The target was a GIY-YIG nuclease family protein from Bacteroidota, possibly a single domain of it, and the binder was a nanobody. Each verdict on binding was drawn from a predicted structure, so structures and outcomes alike were computed, not measured.

Target sequence: MPCFTYILFSTRLNLFYVGVTNNIEKRLIEHNKFASCFTSTGVPWTLLWSTSKTDRKSAERLESRLKNLTRKRKIEFMIKYKDGISQELSIKILNQLM

Starting nanobody: QVQLVETGGGLVQAGGSLRLSCAASGNIDSIFIMGWFRQAPGKQRELVAAIANSGISNYADSVKGRFTISRDNTKGSVYLQMNSLKPEDTAVYYCAAFVIRNDQILGAYWGRGTQVTVSS

Predicted complex (target, then binder):
């Protein structure tokens, strides 16, 4: 069953969120619902980057690695693996954070 | 590691007030967002209120105007003033602290919860 590792960004909080899910679209909606997610103080959350893995353990290993990267190294990682960048807004945000 | 201890729960008549307190211990410098969740029997846990260290706060629609969240960043404490209580507010109230590292939210630590019972 495919599983995704993903990176969100909140301009309101100036913070990232790194997570694992089997459904990015549903998870992003949950992050952006005020009443249903602990991250509601950072709405709106923008999906910057994601990749699929063949199983949850592989996705969790990448999640752990990404959580240990500094801000600078997270940005460098996403730029190095640019196929995972989600949309034009994500590119714009990454350029502003560099 | 962060540990959270809630106090202030109890039994109160409808229309009354309670003040919940939550004290954090351990690595409190890593705490960025603190908040209160509640869970009534047979229901899913729901957000009540949350407050970031900047003071930005959010409330569930069902408690707006009646509940006020506040925090003391230096003590790692968060408070929930609950006024105009209704029987529907009956639940176990959980304190949560969301910690950050490397400019990302890592996840949450949870308290054991405190019971709030509002009788008619």
């Amino acid at each position: 069953m495919p599983c995704f590792t993903y990176i969100l960004f909140s301009t309101r909080l100036n913070l990232f969120y790194v997570g694992v899910t089997n459904n990015i679209e549903k998870r992003l909606i949950e992050h952006n619902k005020f009443a249903s997610c602990f991250t509601s103080t950072g709405v709106p959350w923008t999906l910057l980057w994601s990749t699929s893995k063949t199983d949850r353990k592989s996705a969790e290993r990448l999640e752990s690695r990404l959580k240990n990267l500094t801000r600078k190294r997270k940005i460098e990682f996403m730029i190095k693996y640019k196929d995972g960048i989600s949309q034009e807004l994500s590119i714009k945000i990454l350029n502003q954070l560099m | 590691q962060v540990q959270l201890v809630e106090t202030g729960g109890g039994l109160v008549q409808a229309g009354g007030s309670l003040r919940l307190s939550c004290a954090a211990s351990g690595n409190i410098d890593s705490i960025f967002i603190m908040g209160w969740f509640r869970q009534a029997p047979g229901k899913q846990r729901e957000l009540v209120a949350a407050i970031a260290n900047s003071g930005i706060s959010n409330y569930a629609d069902s408690v707006k105007g009646r509940f006020t969240i506040s925090r003391d960043n230096t003590k790692g404490s968060v408070y929930l003033q609950m006024n105009s209580l209704k029987p529907e507010d009956t639940a176990v109230y959980y304190c949560a602290a969301f910690v950050i590292r490397n400019d990302q939210i890592l996840g949450a630590y949870w308290g054991r919860g405190t019971q709030v019972t509002v009788s008619s």

The site on the target took in a strand from Leu15 to Val18, helical stretches around Phe38 and Lys67, and nearby loops. The nanobody met it mainly through CDR3. Numbering is sequential along each chain and follows no antibody scheme. Each candidate was built on the best design so far, called the parent sequence, and compared with it.

## Candidate 1

The predicted effect on affinity of serine in place of Asp103 and proline in place of Leu106, both in CDR3, was strongly detrimental. Asp103 had formed a salt bridge with the target's Arg71 and a backbone hydrogen bond with its Phe16, while Leu106 only grazed the target's Lys67. The candidate had no reliable pose. Serine lacks the charge and proline restricts the backbone, so either could have been responsible.

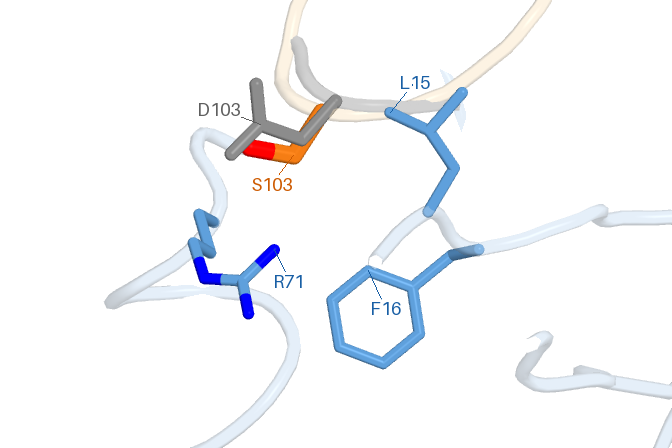
Serine in place of Asp103 by the target's Phe16 and Arg71, with the old side chain gray, the new one orange and target residues blue. These views use one predicted model apiece and draw its polar contacts as dashes; a bond that most other predictions lack is treated as absent in the text.

## Candidate 2

With valine swapped in for both Ala50 in CDR2 and Asn102 in CDR3, the nanobody ended up a much weaker binder in the model. Ala50 had merely brushed the target's Thr41. Asn102 had hydrogen-bonded to the target's backbone at Lys67 and Asn68 and rested against its Leu69 and Thr70. A valine side chain cannot form hydrogen bonds, which may explain why no convincing complex emerged.

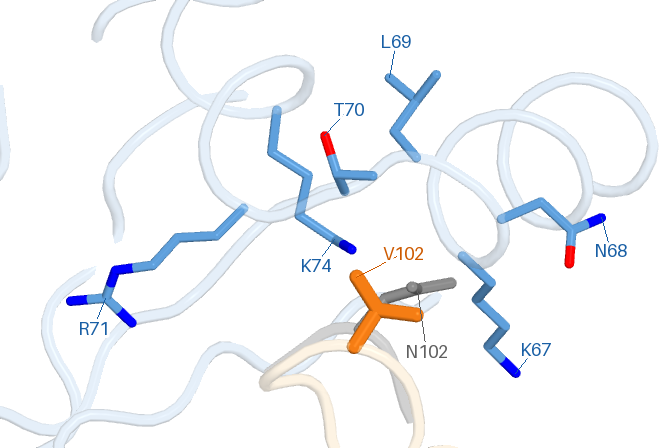
Valine in place of Asn102, with the target's Lys67 to Arg71 and Lys74.

## Candidate 3

Carrying phenylalanine in place of Ala50 and isoleucine in place of Asp103, the binder was expected to bind far worse. Its placement on the target was uncertain. The swaps put a large ring where a methyl group had sat near the target's Thr41, and a branched hydrocarbon opposite its charged Arg71. Their effects could not be separated.

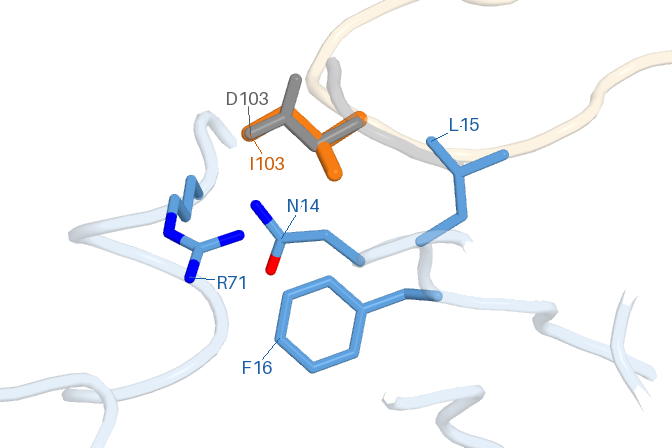
Isoleucine in place of Asp103, with the target's Leu15, Phe16 and Arg71.

## Candidate 4

Versus the parent sequence, glycine in place of Asp103, leucine in place of Ile105 and aspartate in place of Leu106 gave about equal predicted binding. Gly103 lost the salt bridge but kept the backbone bond to the target's Phe16. Leu105 also held its backbone bond to Phe16, while its side chain moved from the target's Tyr17 and Trp45 to Phe38. Asp106 stayed marginal. The salt bridge was apparently dispensable in this combination, with the backbone pairing intact. The parent sequence was retained.

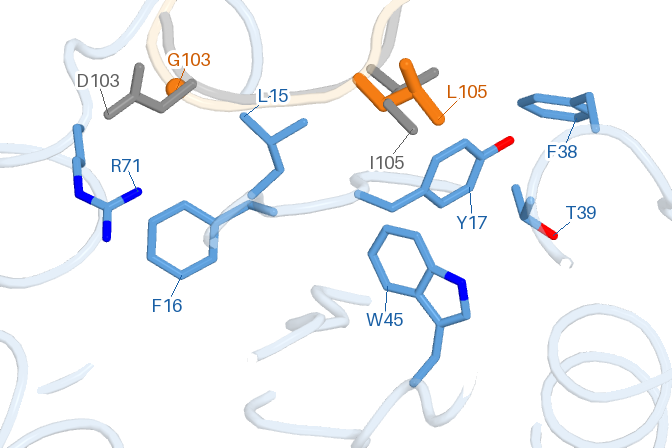
Leucine in place of Ile105 and glycine in place of Asp103, with the target's Phe16, Tyr17, Phe38, Trp45 and Arg71.

## Candidate 5

For tyrosine in place of Phe98 and asparagine in place of Gln104, both in CDR3, essentially no effect on affinity was predicted. Tyr98 lay against the target's Phe38 as phenylalanine had. The shorter Asn104 gave up glutamine's packing but preserved its hydrogen bonds to the target's Lys67 backbone and Lys74, suggesting that the amide mattered more than the length. Neither swap was kept.

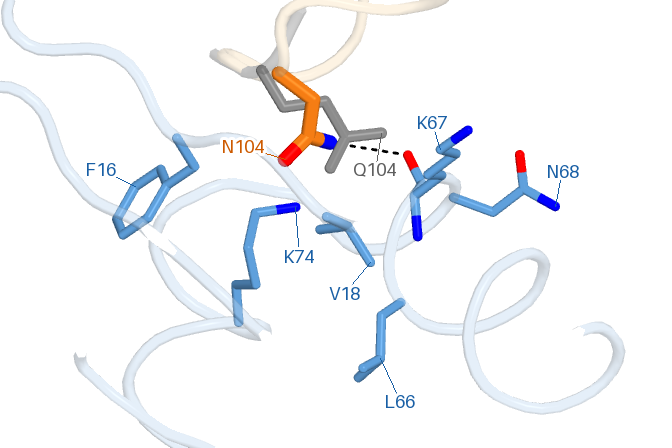
Asparagine in place of Gln104, with the target's Phe16, Lys67 and Lys74.

## Candidate 6

Swapping in methionine for Phe98 and proline for Leu106 left a far weaker predicted binder. Phe98 had leaned on the target's Phe38, but the candidate yielded no trustworthy pose to compare. Proline at 106 had now appeared in two large setbacks despite leucine's minimal contact there. It may have distorted CDR3, although it was never tried alone.

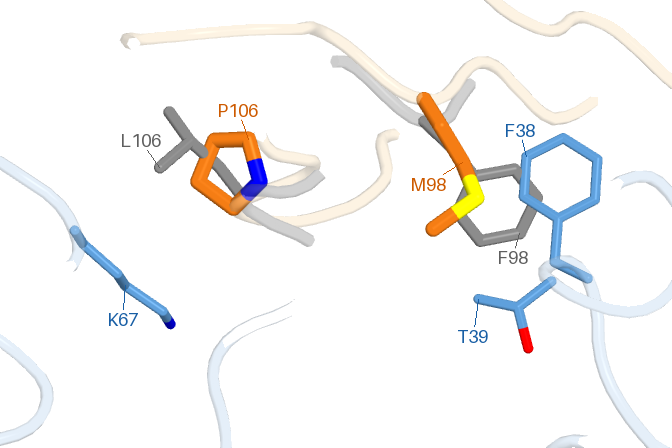
Methionine in place of Phe98 and proline in place of Leu106, with the target's Phe38, Thr39 and Lys67.

## Candidate 7

With valine in place of Phe32 in CDR1 and glycine in place of Asn102, modelled binding was much worse. Phe32 had covered the target's Leu13 and Leu15, which valine would struggle to reach. Glycine removed the amide that had engaged the target's backbone at Lys67 and Asn68. Either loss might have left the pose unresolved, though the change at 102 echoed candidate 2.

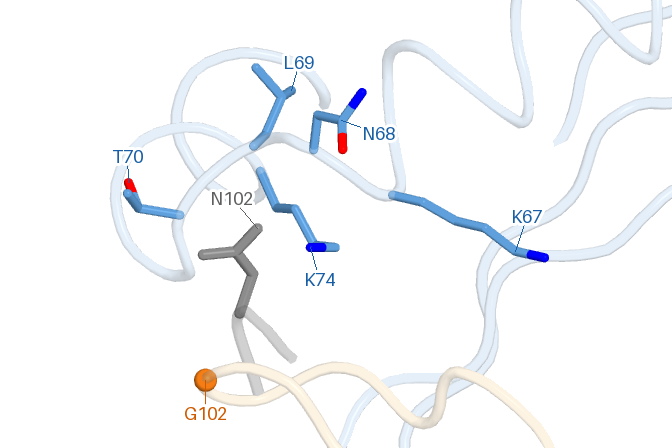
Glycine in place of Asn102, with the target's Lys67 to Thr70 and Lys74.

## Candidate 8

Against the parent sequence, glutamate in place of Gln104 with leucine in place of Ile105 was predicted to bind worse. No dependable pose was found. Leucine had been tolerated in candidate 4, so suspicion fell on glutamate. Its charge might seem to suit the target's lysines, but it cannot donate a hydrogen bond to the Lys67 backbone as an amide can.

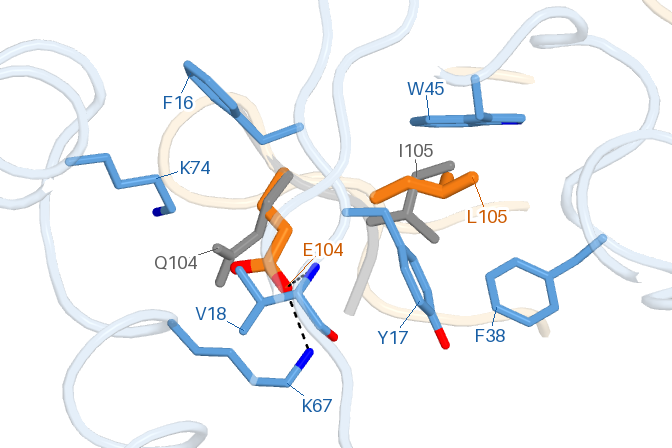
Glutamate in place of Gln104 and leucine in place of Ile105, with the target's Phe16, Tyr17, Trp45, Lys67 and Lys74.

## Candidate 9

The computed effect on affinity of isoleucine in place of Phe32 and phenylalanine in place of Gln104 was severely detrimental. Gln104 had fitted among the target's Phe16, Lys67 and Lys74, bonding to both lysine residues. A rigid, nonpolar ring probably suited that space poorly. With no credible complex to inspect, a cost from the smaller side chain at 32 remained possible too.

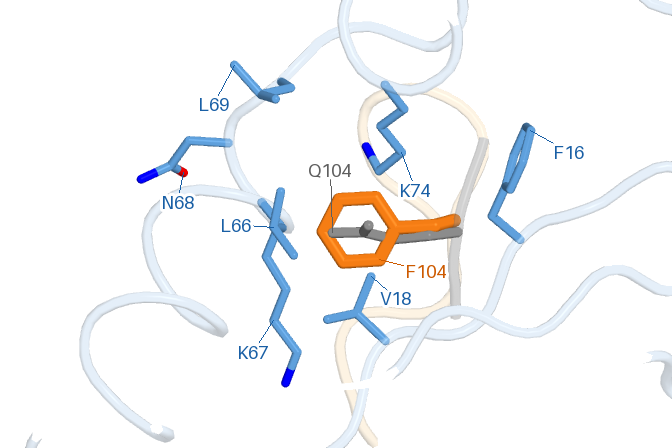
Phenylalanine in place of Gln104, with the target's Phe16, Val18, Lys67 and Lys74.

## Candidate 10

With glutamine swapped in for Phe98 and aspartate for Leu106, the nanobody became a stronger predicted binder. Gln98 still met the target's Phe38, and the binder's Ile33, Ala50 and Ala96 now closed around that ring too. Replacing the bulky phenylalanine may have let Phe38 settle deeper. Asp106 made no lasting contact, though its share in the gain was unknown. Both swaps entered the parent sequence.

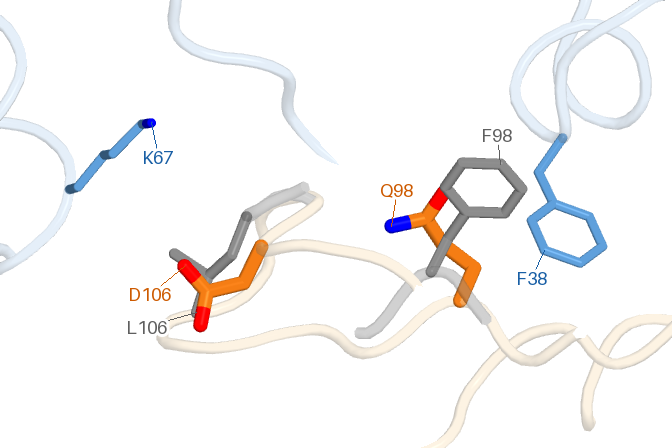
Glutamine in place of Phe98 and aspartate in place of Leu106, with the target's Phe38 and Lys67.

## Candidate 11

Given histidine in place of Phe32 and leucine in place of Ile105, the binder was expected to bind much as before. His32 let go of the target's Leu13 and Leu15, while Leu105 reached its Trp45 as well as Tyr17, whereas isoleucine in this parent reached only Tyr17. Either the changes offset each other or neither mattered much. They were not carried forward.

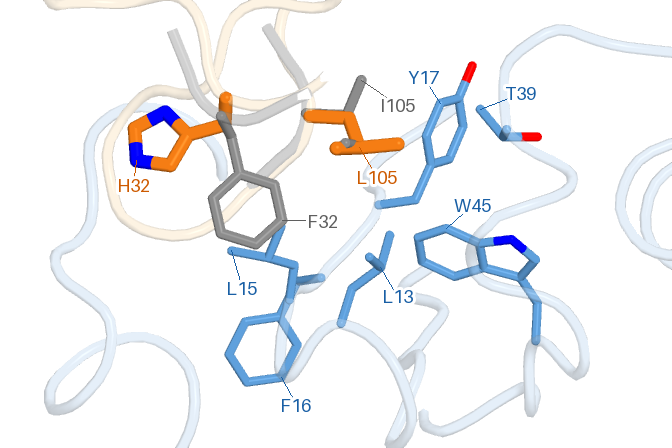
Leucine in place of Ile105 and histidine in place of Phe32, with the target's Leu13, Leu15, Tyr17 and Trp45.

## Candidate 12

Relative to the parent sequence, aspartate in place of Ile56 in CDR2 with tryptophan in place of Asp103 bound far worse in the prediction. Ile56 had lain along the target's Arg12, and no firm pose emerged to show whether aspartate could pair with it. Since position 103 had accepted glycine, tryptophan's bulk near the target's Phe16 was a likelier problem than the lost charge alone.

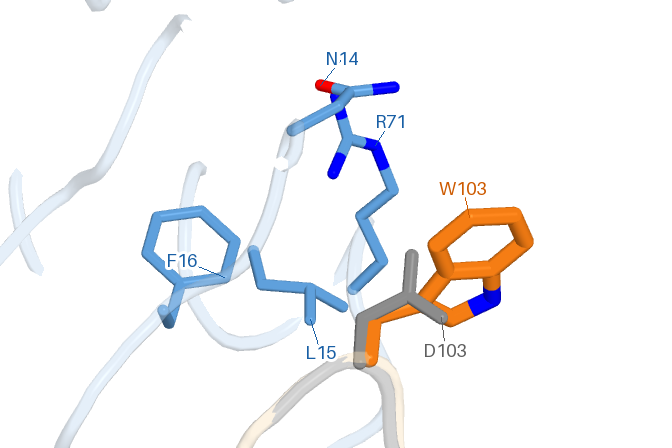
Tryptophan in place of Asp103, with the target's Leu15, Phe16 and Arg71.

## Candidate 13

The predicted effect on affinity of isoleucine in place of Ser57 in CDR2, with threonine in place of Val99 and leucine in place of Ile105 in CDR3, was beneficial. Ile57 lost serine's backbone hydrogen bond to the target's Arg12, and position 99 had no stable contact before or after. Leu105 picked up the target's Trp45, but it had done so in candidate 11 without a gain, so the contacts did not fully explain the result. All three swaps joined the parent sequence.

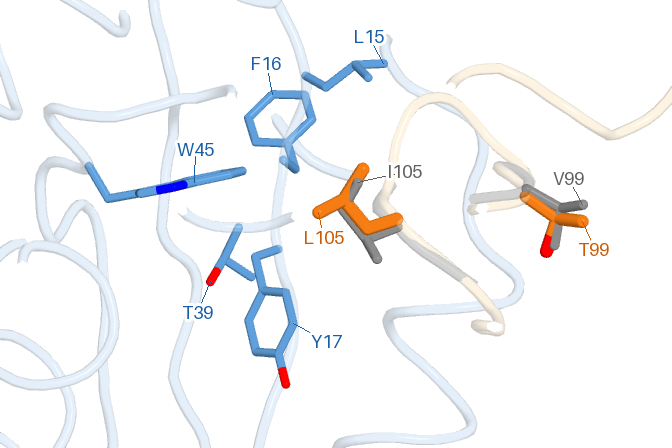
Leucine in place of Ile105 and threonine in place of Val99, with the target's Phe16, Tyr17 and Trp45.

## Candidate 14

Swapping in tryptophan for Gly35 in CDR1, leucine for Arg101 and proline for Leu105 produced a much weaker binder in the model. The pose was undetermined, and each swap offered a possible cause. Tryptophan added bulk beside the target's Phe38, and leucine lacked arginine's means of hydrogen-bonding to its Lys67 and Asn68. Proline has no backbone NH, which probably hindered pairing with the target's Phe16.

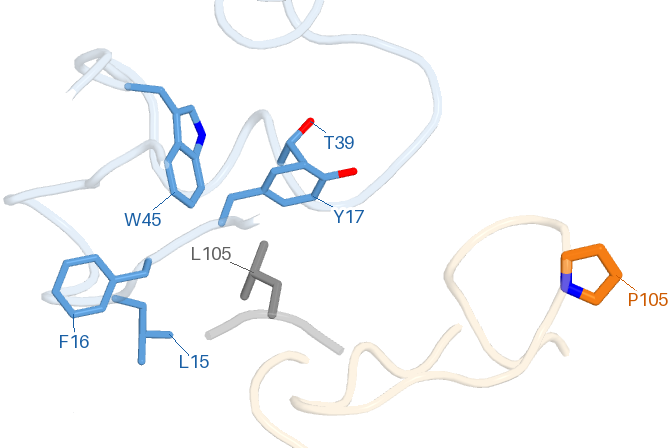
Proline in place of Leu105, laid onto the parent's pose, with the target's Phe16, Tyr17 and Trp45.

## Candidate 15

With isoleucine in place of Asn102 and arginine in place of Gln104, the binder was expected to bind far worse. Both amides that had engaged the target's Lys67 backbone were gone, and the complex could not be modelled with assurance. Isoleucine offered no polar substitute, and arginine would have brought positive charge between the target's Lys67 and Lys74.

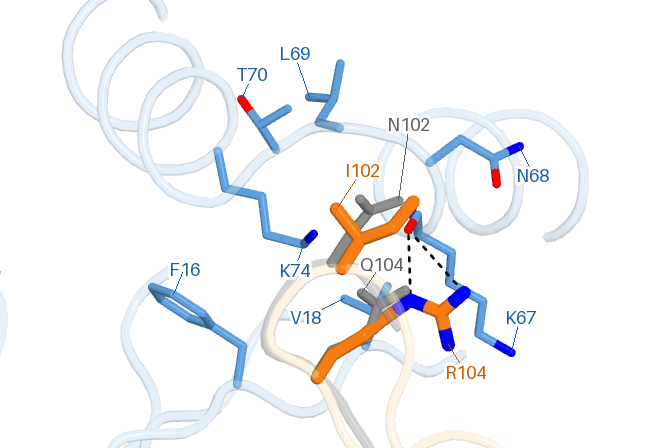
Arginine in place of Gln104 and isoleucine in place of Asn102, with the target's Phe16, Lys67, Asn68 and Lys74.

## Candidate 16

Versus the parent sequence, glutamate in place of Asn58 in CDR2 with phenylalanine in place of Leu105 was predicted to bind better. Asn58 had only skimmed the target's Ser40 and Thr41, whereas Glu58 formed a salt bridge with its Arg12. Phe105 kept leucine's contacts with the target's Phe16, Tyr17 and Trp45 and extended to Leu13, Leu15, Phe38 and Thr39, apparently filling a largely hydrophobic hollow. The framework's Arg45 also gained a hydrogen bond to the target's Ser36 backbone. Both swaps were kept, and either could have driven the gain.

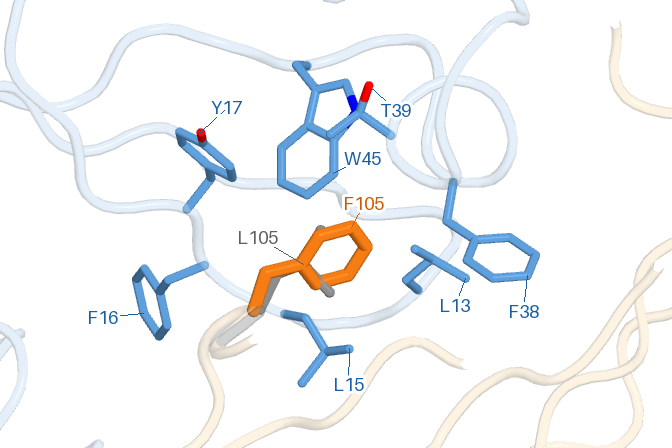
Phenylalanine in place of Leu105, with the target's Leu13, Leu15, Tyr17, Phe38, Thr39 and Trp45.

## Candidate 17

For histidine in place of Asp103 and methionine in place of Gln104, the modelled effect on affinity was strongly detrimental. His103 kept the backbone bond to the target's Phe16 and still touched its Arg71, without the salt bridge. Met104 retained the packing and added the target's Val18, but lost the hydrogen bonds to Lys67 and Lys74. This was the reverse of asparagine's trade in candidate 5, again suggesting that polar bonds counted most at 104, though histidine may have contributed.

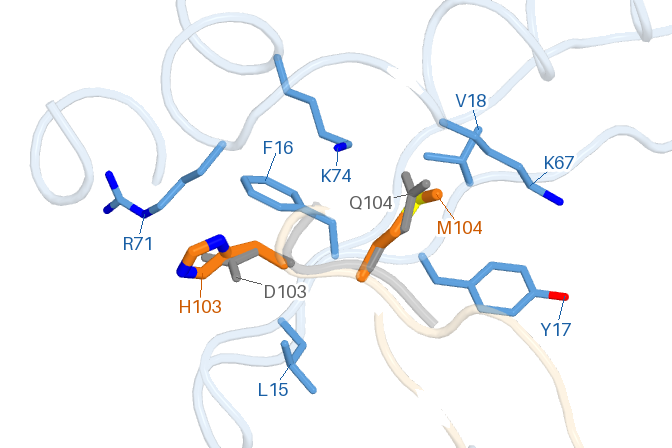
Methionine in place of Gln104 and histidine in place of Asp103, with the target's Phe16, Val18, Lys67, Arg71 and Lys74.

## Candidate 18

With leucine swapped in for Ile100 and tryptophan for Arg101, both in CDR3, the nanobody ended up a far weaker predicted binder. Leu100 sat against the target's Leu15 just as isoleucine had. Trp101 lost arginine's hydrogen bond to the target's Asn68 and made only glancing contact there. That polar edge seemed a poor match for a large ring, making 101 the likelier cause.

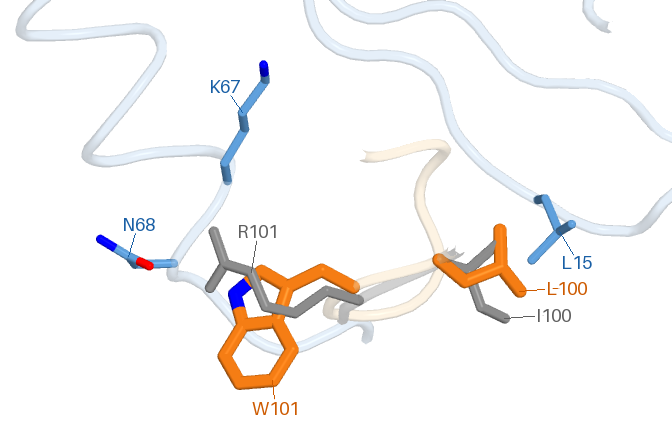
Tryptophan in place of Arg101 and leucine in place of Ile100, with the target's Leu15, Lys67 and Asn68.

## Candidate 19

With valine in place of Ile33 and proline in place of Gly35, both in CDR1, computed binding was much worse. Val33 no longer reached the target's Phe38, which instead met Pro35 and the binder's Ala108 and Trp110. The framework's Phe37 and Arg45 lost their hold on the target's Ser36, and Phe37 also left its Cys37. The swaps appeared to have shifted the seating of Phe38 at the expense of neighbouring contacts.

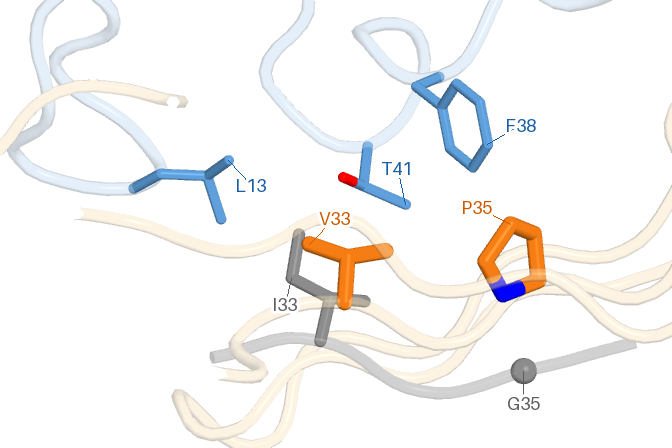
Valine in place of Ile33 and proline in place of Gly35, with the target's Leu13, Phe38 and Thr41.

## The resulting design

Candidate 16 was the best overall, with a confidently modelled interface and far better predicted binding than the start. It differed from the starting nanobody at Ile57, Glu58, Gln98, Thr99, Phe105 and Asp106.

Final nanobody: QVQLVETGGGLVQAGGSLRLSCAASGNIDSIFIMGWFRQAPGKQRELVAAIANSGIIEYADSVKGRFTISRDNTKGSVYLQMNSLKPEDTAVYYCAAQTIRNDQFDGAYWGRGTQVTVSS

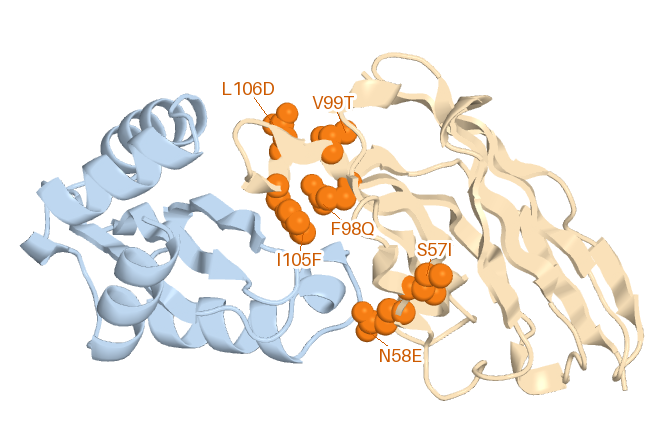
The whole final complex, with the target pale blue, the binder pale orange and side chains that differ from the start as orange spheres.

## What the target wanted

Swaps always came in groups, so preferences at single positions are inferences. The predictions favored a CDR3 whose backbone paired with the target's Phe16 through positions 103 and 105, with phenylalanine at 105 filling the hollow by the target's Tyr17 and Trp45. Beside it they favored polar side chains facing the target's Lys67 to Lys74: arginine at 101, asparagine at 102 and an amide at 104. Aspartate at 103 complemented the target's Arg71, although glycine was tolerated in one combination.

Elsewhere, the favored design cradled the target's Phe38 among Ile33, Phe37, Ala50, Ala96 and Gln98, with glycine left at 35. It covered the target's Leu15 with Phe32 and Ile100 and met its Arg12 with Ile56 and Glu58. The predictions argued against proline at 35, 105 or 106, bulk at 35 or 103, nonpolar replacements at 101, 102 or 104, and a charge of either sign at 104.